The target is an Lrp/AsnC family transcriptional regulator from Tateyamaria sp.

Target sequence: MSTCVFIQIRCRPGTTYKVAEEITLREIHSELYSTSGAYDLLMKLYVPADQDVGKFINEHLLDIDGIERSMTTMTFKVF

Starting nanobody (VHH), numbered sequentially along the chain: QVQLQESGGGLEQAGDSLRLSCAASGLISDIRPMGWFRQAPGKEREFVAYISSSGKYTYYTNSVKGRFTISRDNAKNTVYLQMNSLKPEDTAVYYCARARSRRNPFYDEDYLYWGQGTQVTVSS

Structure prediction before any mutation:
Amino acid sequence: MSTCVFIQIRCRPGTTYKVAEEITLREIHSELYSTSGAYDLLMKLYVPADQDVGKFINEHLLDIDGIERSMTTMTFKVF
Amino acid sequence: QVQLQESGGGLEQAGDSLRLSCAASGLISDIRPMGWFRQAPGKEREFVAYISSSGKYTYYTNSVKGRFTISRDNAKNTVYLQMNSLKPEDTAVYYCARARSRRNPFYDEDYLYWGQGTQVTVSS
Repeated sequence: MSTCVFIQIRCRPGTTYKVAEEITLREIHSELYSTSGAYDLLMKLYVPADQDVGKFINEHLLDIDGIERSMTTMTFKVF
Repeated sequence: QVQLQESGGGLEQAGDSLRLSCAASGLISDIRPMGWFRQAPGKEREFVAYISSSGKYTYYTNSVKGRFTISRDNAKNTVYLQMNSLKPEDTAVYYCARARSRRNPFYDEDYLYWGQGTQVTVSS
């Protein structure tokens, strides 16, 4: 089974397109959107249930050049 | 219509290595991500490994990290699972699967095409 999370990503000015392209090449996200406001991207992601969410994201996504910070929102129940 | 065939399963002793192959044939219109799953007797099918279309990005369940390696040769439409340091708990039927979409690569319901499976048995 897996855990659904949402990740908001803030990118260095001018890098959002390149960050989004790199995320797309990794082929692990469910959905990816550009957004307005304090963050530049919103990603829906599933993490395997046997893995630490933070470690999984760090190992597979946060090494992408251009990411300044991220905020992960855990989910618990689908209505 | 894509057909997947696993091969390379067998009986091994703990600590041994084994390499599984998954050959795809039929009407292959694009290169897609692929996964390996396994099912031990009396248990639900579980995710083992996933590989991106390019082969550059790989993902593993925790129990196999550092021991198993997924790879692919897109010219041959073949995906591999190198299984090192085998343990009795690795005993299962191993299935390869071709992704329908990338919504949840760790969930077997998101895969459209499945092989018939290959048995791997590891004795202590």

Every structure and every effect on binding described here is a computational prediction, not a measurement.

## Design 1: R103L/F106L

The R103L/F106L variant is predicted to be a far weaker binder than the starting nanobody, which remains the working design until a swap improves on it. In the binder's CDR3, F106 originally rests against target Y46, P48 and F56, while R103 only grazes target S30 and Y46. The variant has no reliable pose. Losing the aromatic ring is the likelier cause, but the swaps are not separated here.

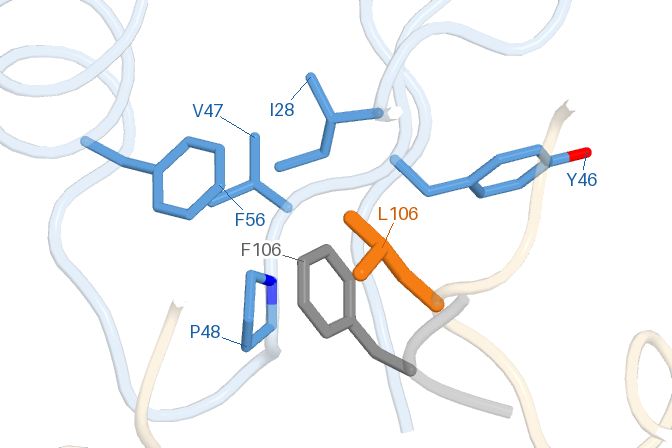
F106L, with the variant laid onto the earlier pose, shows the old side chain in gray, the new in orange, and target I28, Y46, V47, P48 and F56 in blue. In every panel, a dashed line is a polar contact in that particular model; the description keeps to bonds found in a majority of the models.

## Design 2: F106S

The F106S variant is predicted to bind the target much worse. Serine still reaches target P48 but gives up Y46 and F56, and several contacts in the binder's CDR2 lapse too. A small polar group seems unable to cover this hydrophobic patch.

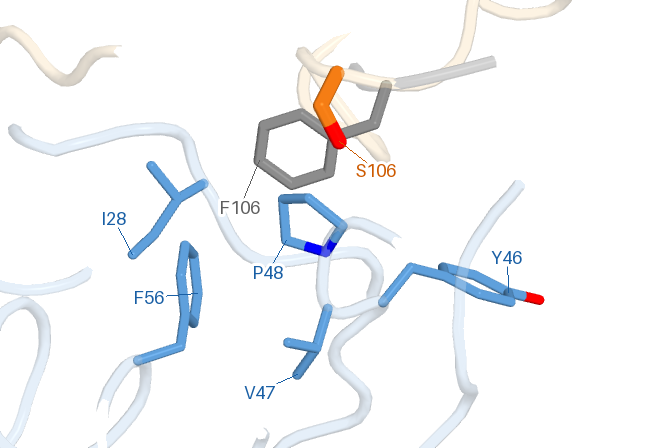
F106S is shown with target I28, Y46, V47, P48 and F56.

## Design 3: F106I

After F106I, the binder is expected to hold the target far more loosely than the working design does. It can no longer be placed with confidence. Isoleucine is hydrophobic but short and branched, which suggests that target Y46, P48 and F56 need the broad face of a ring as well as a nonpolar partner.

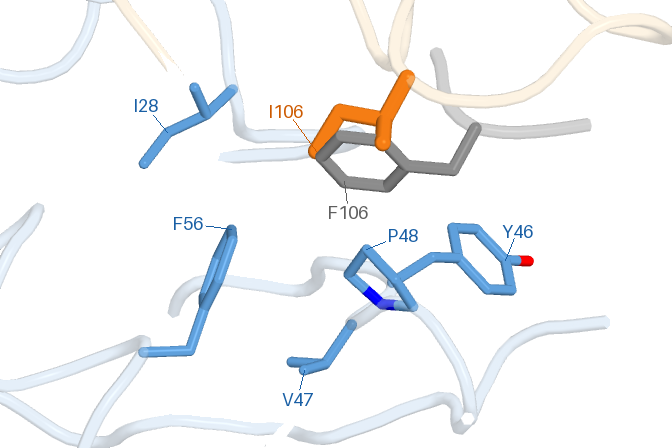
F106I appears beside target I28, Y46, V47, P48 and F56.

## Design 4: Y59S

The Y59S variant is predicted to lose affinity. In CDR2, binder Y59 hydrogen-bonds to the backbone of target R26 and lies against I28, F56 and H60. Of these partners, serine keeps only H60, to which it adds a hydrogen bond. New bonds from binder Y50 and N104 to the target backbone apparently do not make up the difference.

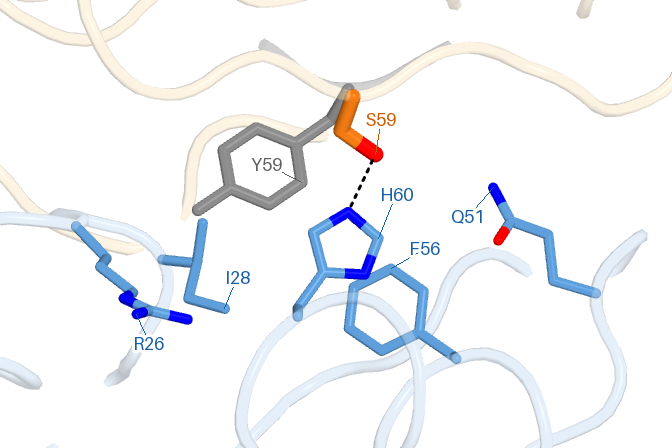
Y59S is shown with target R26, I28, Q51, F56 and H60.

## Design 5: F106R

The F106R variant is modelled as a much weaker binder than the working design. No dependable pose emerges. Arginine has ample length, but its flexible, charged side chain is probably a poor substitute for a ring among target Y46, P48 and F56.

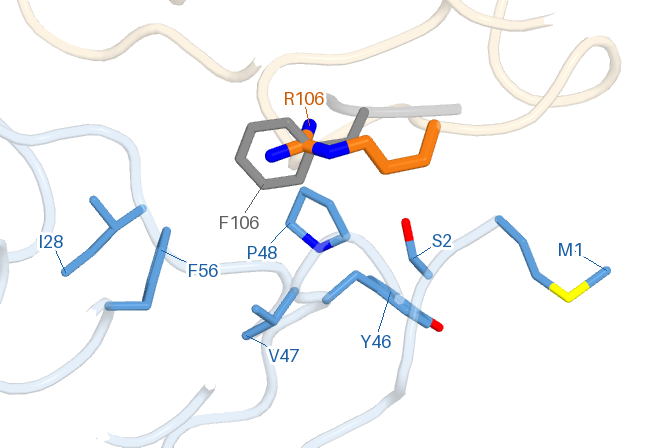
F106R is drawn with target M1, S2, I28, Y46, V47, P48 and F56.

## Design 6: F106T

The F106T variant is computed to bind far worse. Its placement is uncertain, so no new contacts can be described. Threonine is small and polar like serine and branched like isoleucine, and presumably shares their shortcomings at this patch.

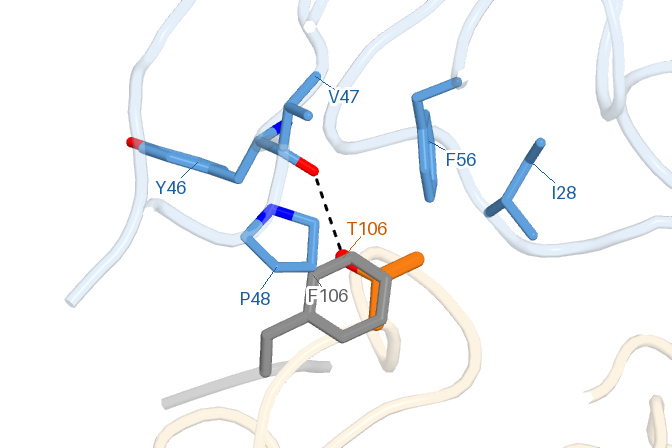
F106T appears with target I28, Y46, V47, P48 and F56.

## Design 7: S53I/Y59R

After S53I/Y59R, the binder's predicted hold on the target is far looser. In the working design, S53 hydrogen-bonds to target E27 through backbone and side chain. Isoleucine lacks the hydroxyl, and arginine at binder position 59 removes the ring that meets target I28, F56 and H60. There is no trustworthy pose, and either swap or both could be responsible.

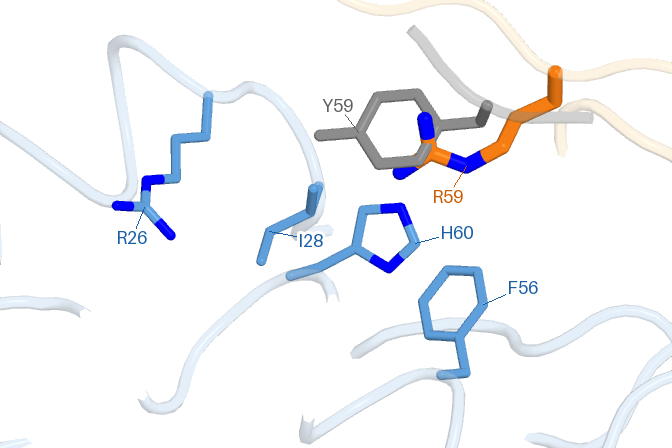
Y59R is shown with target R26, I28, F56 and H60.

## Design 8: S52R

The S52R variant is expected to lose a great deal of affinity. Binder S52 sits against target E27, so a positive charge might seem attractive, yet the variant yields no convincing pose. A plausible reading is that this part of CDR2 has too little room for arginine.

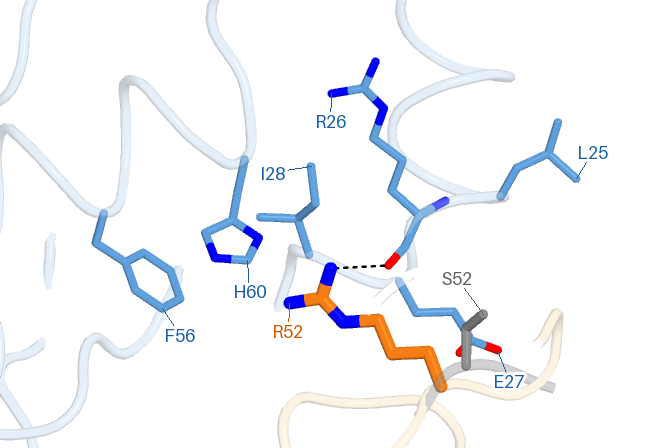
S52R is drawn with target L25, R26, E27, I28, F56 and H60.

## Design 9: Y59F

The Y59F variant is predicted to be a far weaker binder than the working design. Removing the hydroxyl removes the hydrogen bond to the backbone of target R26. The ring keeps target F56 and H60 but trades I28 for P48 and Q51, and nearby binder Y57 leaves target E22 and L25 for I28 and H60. Since serine costs less here, a hydrogen-bonding group may be what keeps this stretch of CDR2 aligned.

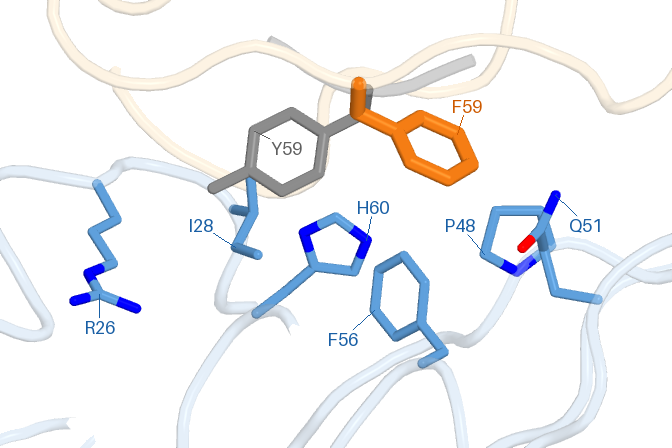
Y59F appears among target R26, I28, P48, Q51, F56 and H60.

## Design 10: F106M

The F106M variant is modelled to bind much worse. The pose shifts, and methionine meets target I28 in place of Y46, P48 and F56, while binder Y107 takes up contact with target P48. A flexible hydrophobic chain apparently cannot seat CDR3 as a rigid ring does.

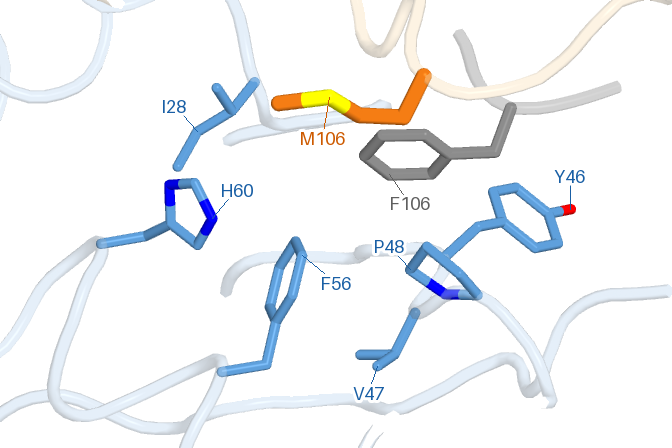
F106M is shown with target I28, Y46, V47, P48, F56 and H60.

## Design 11: Y50F/S53R

After Y50F/S53R, the binder is predicted to hold the target more loosely. Binder F50 touches target E27 but cannot make tyrosine's hydrogen bond to its backbone. Binder R53 keeps its own backbone bond to that glutamate and replaces the serine hydroxyl's bond with packing and a salt bridge. The added charge pair does not yield a net gain, though neither swap can be blamed alone.

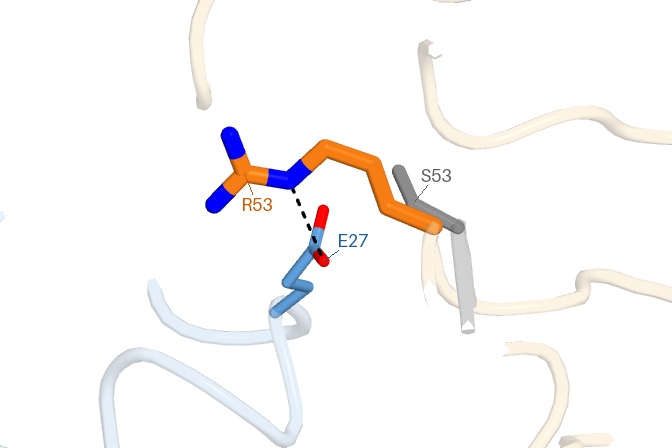
S53R is drawn beside target E27.

## Design 12: R102P/Y107H

The R102P/Y107H variant is predicted to gain affinity, and it becomes the working design. Binder R102 had formed a salt bridge with target E27, whereas proline only brushes target S30. Binder Y107 had scarcely reached target M1, and histidine has no lasting contact. These contacts do not explain the gain. Proline may stiffen CDR3 in a useful shape, but neither swap is tested alone.

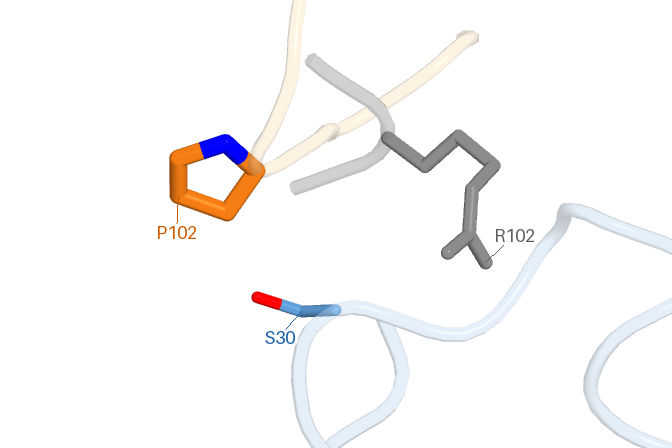
R102P is shown near target S30, with the old binder laid onto the new pose.

## Design 13: S52T

The S52T variant is computed to be a stronger binder than the working design, and the swap is carried forward. With R102P/Y107H in place, binder S52 only skims target L25, R26 and E27. Threonine settles against R26 and E27, and binder Y57 gains a hydrogen bond to target R26. The extra methyl group probably fills a gap too small for arginine.

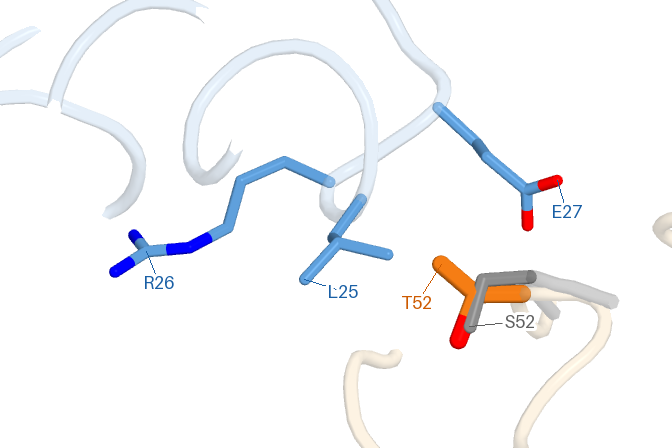
S52T appears with target L25, R26 and E27.

## Design 14: F106W

The F106W variant is predicted to bind better and becomes the working design. Tryptophan retains target Y46, P48 and F56, extends to I28 and V47, and hydrogen-bonds to the backbone of Y46, although binder N62 loses its packing against target Q51. The indole likely suits the patch because it preserves an aromatic face, absent from the earlier replacements, while adding area and an NH donor.

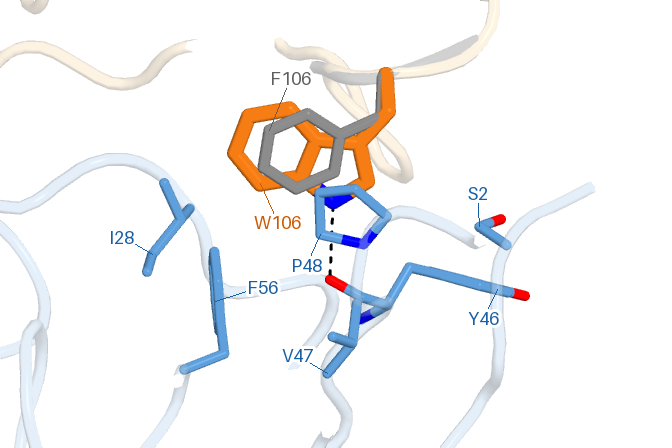
F106W is shown with target S2, I28, Y46, V47, P48 and F56.

## Design 15: Y50K/N104M

After Y50K/N104M, the binder is expected to hold on far more loosely than the working design does. Lysine keeps the hydrogen bond to the backbone of target E27 but loses tyrosine's contact with I28. Methionine gives up asparagine's bond to target S2 and spreads over I28, H29, L45 and Y46. Binder P105 and W106 both lose target I28, and binder Y59 loses target F56, so the pair seems to disturb the surrounding packing.

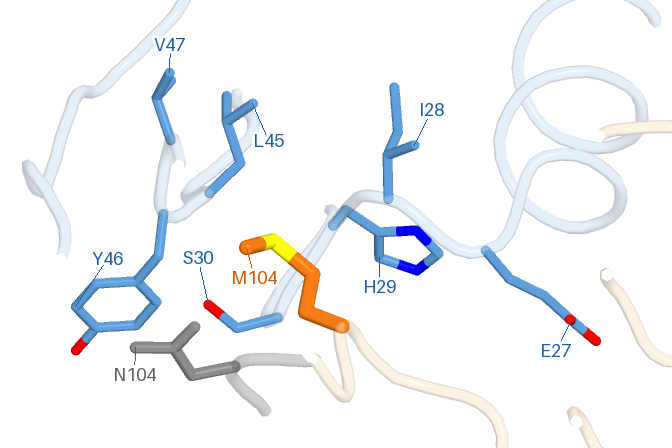
N104M is drawn with target E27, I28, H29, S30, L45, Y46 and V47.

## Design 16: Y57I

The Y57I variant is predicted to lose affinity. Binder Y57 lies along target L25 and R26 and hydrogen-bonds to the latter, while isoleucine retains only the packing against R26. Tyrosine's reach and polar tip probably both help here.

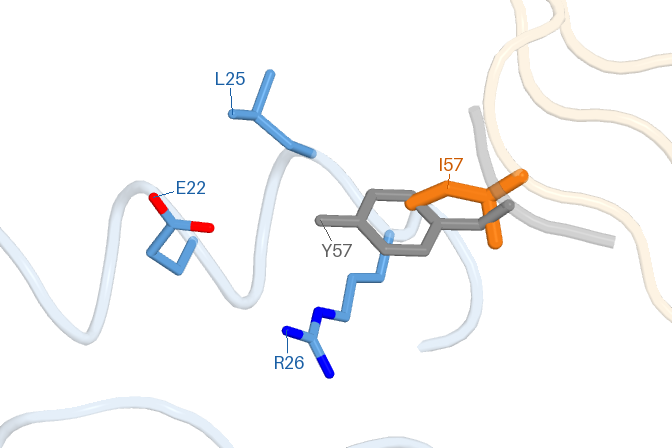
Y57I appears beside target E22, L25 and R26.

## Design 17: Y50E

The Y50E variant is modelled as a much weaker binder than the working design. Glutamate hardly reaches target E27, losing both the bond to its backbone and the contact with I28. Binder Y59 and P105 also lose packing, and CDR3 rearranges its hydrogen bonds. Loss of the ring and repulsion from target E27 may both contribute.

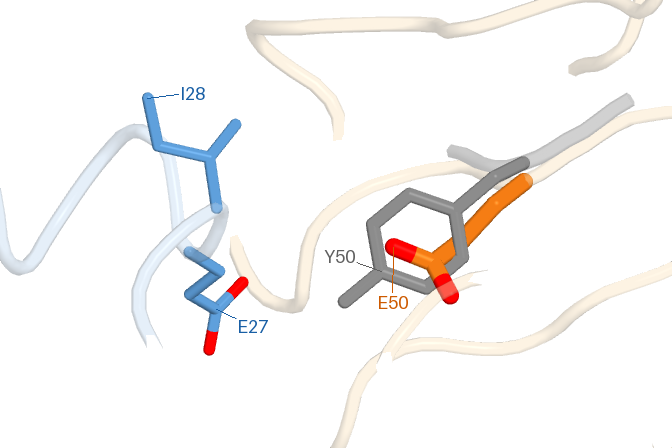
Y50E is shown with target E27 and I28.

## Design 18: S53T

The S53T variant is predicted to bind about as well as the working design and is not adopted. Threonine preserves the backbone and side-chain hydrogen bonds to target E27, and binder K65 gains a bond to target Q51 without evident benefit. The hydroxyl appears to be the useful feature, with the methyl group merely tolerated.

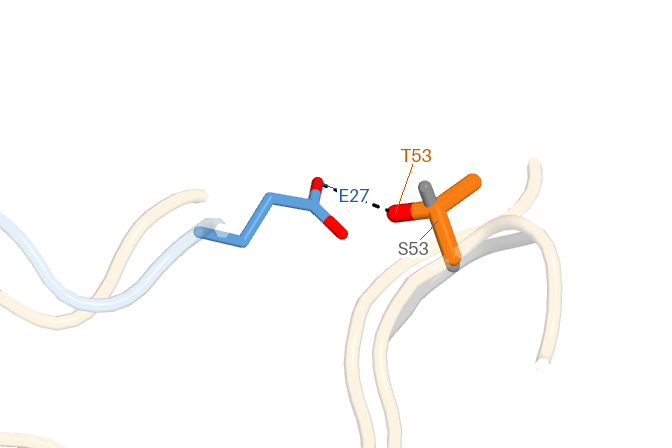
S53T is drawn beside target E27.

## Design 19: N104F

After N104F, the binder's computed hold on the target is looser. Phenylalanine touches target S2 and Y46 but cannot reproduce asparagine's hydrogen bond to S2, and binder W106 loses contact with target V47. As with methionine, a bulkier nonpolar group here seems to sacrifice a polar contact and unsettle the tryptophan.

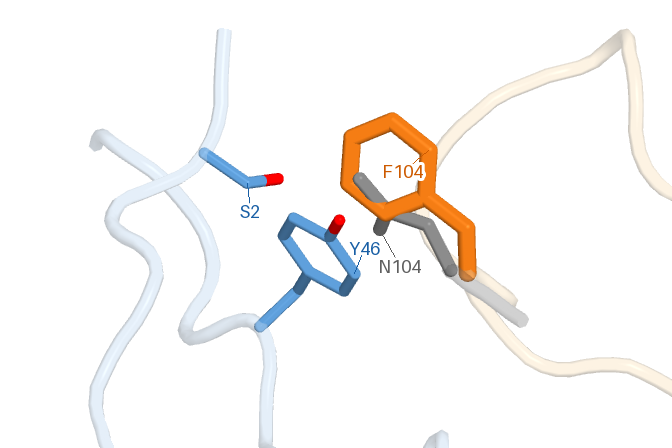
N104F appears with target S2 and Y46.

## What the target wants

The best design overall is design 14, which carries S52T/R102P/F106W/Y107H. It has a confidently modelled interface and is predicted to bind far better than the starting nanobody.

Final sequence: QVQLQESGGGLEQAGDSLRLSCAASGLISDIRPMGWFRQAPGKEREFVAYITSSGKYTYYTNSVKGRFTISRDNAKNTVYLQMNSLKPEDTAVYYCARARSPRNPWHDEDYLYWGQGTQVTVSS

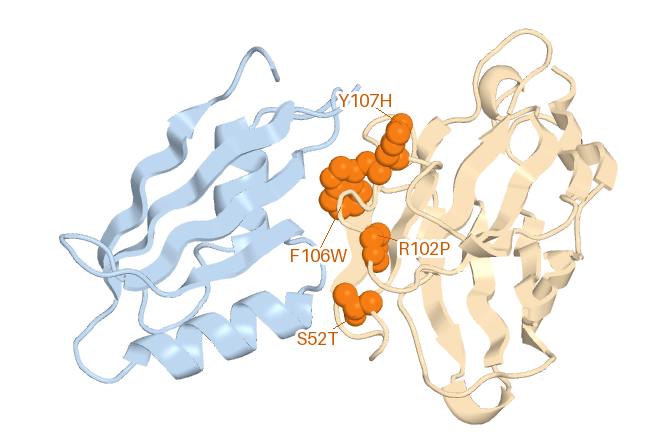
The whole final complex shows the target in pale blue and the binder in pale orange, with the side chains of S52T/R102P/F106W/Y107H as orange spheres.

The predictions favor a large aromatic side chain at binder position 106, preferably tryptophan, against target I28, Y46, V47, P48 and F56. Beside it, binder P105 covers target I28, and the compact, polar N104 bonds to target S2. Binder P102 and H107 are favored as a pair, for reasons the contacts leave open.

Along target L25 to I28, the predictions favor hydroxyl-bearing side chains in CDR2: tyrosines at binder positions 50, 57 and 59, threonine at 52, and serine or threonine at 53. The final model also has binder P33 against target E27, binder R103 in a salt bridge with target E31, and framework residues 60 to 62 bonded to target D50 and Q51, though none of these is tested alone.

The changes to avoid, by these predictions, are nonaromatic residues at binder position 106, bulky hydrophobic ones at 104, and replacements for the CDR2 tyrosines, even phenylalanine at 59. New charges in CDR2 are also disfavored: every design that adds one is predicted to bind worse, even when it forms a salt bridge with target E27.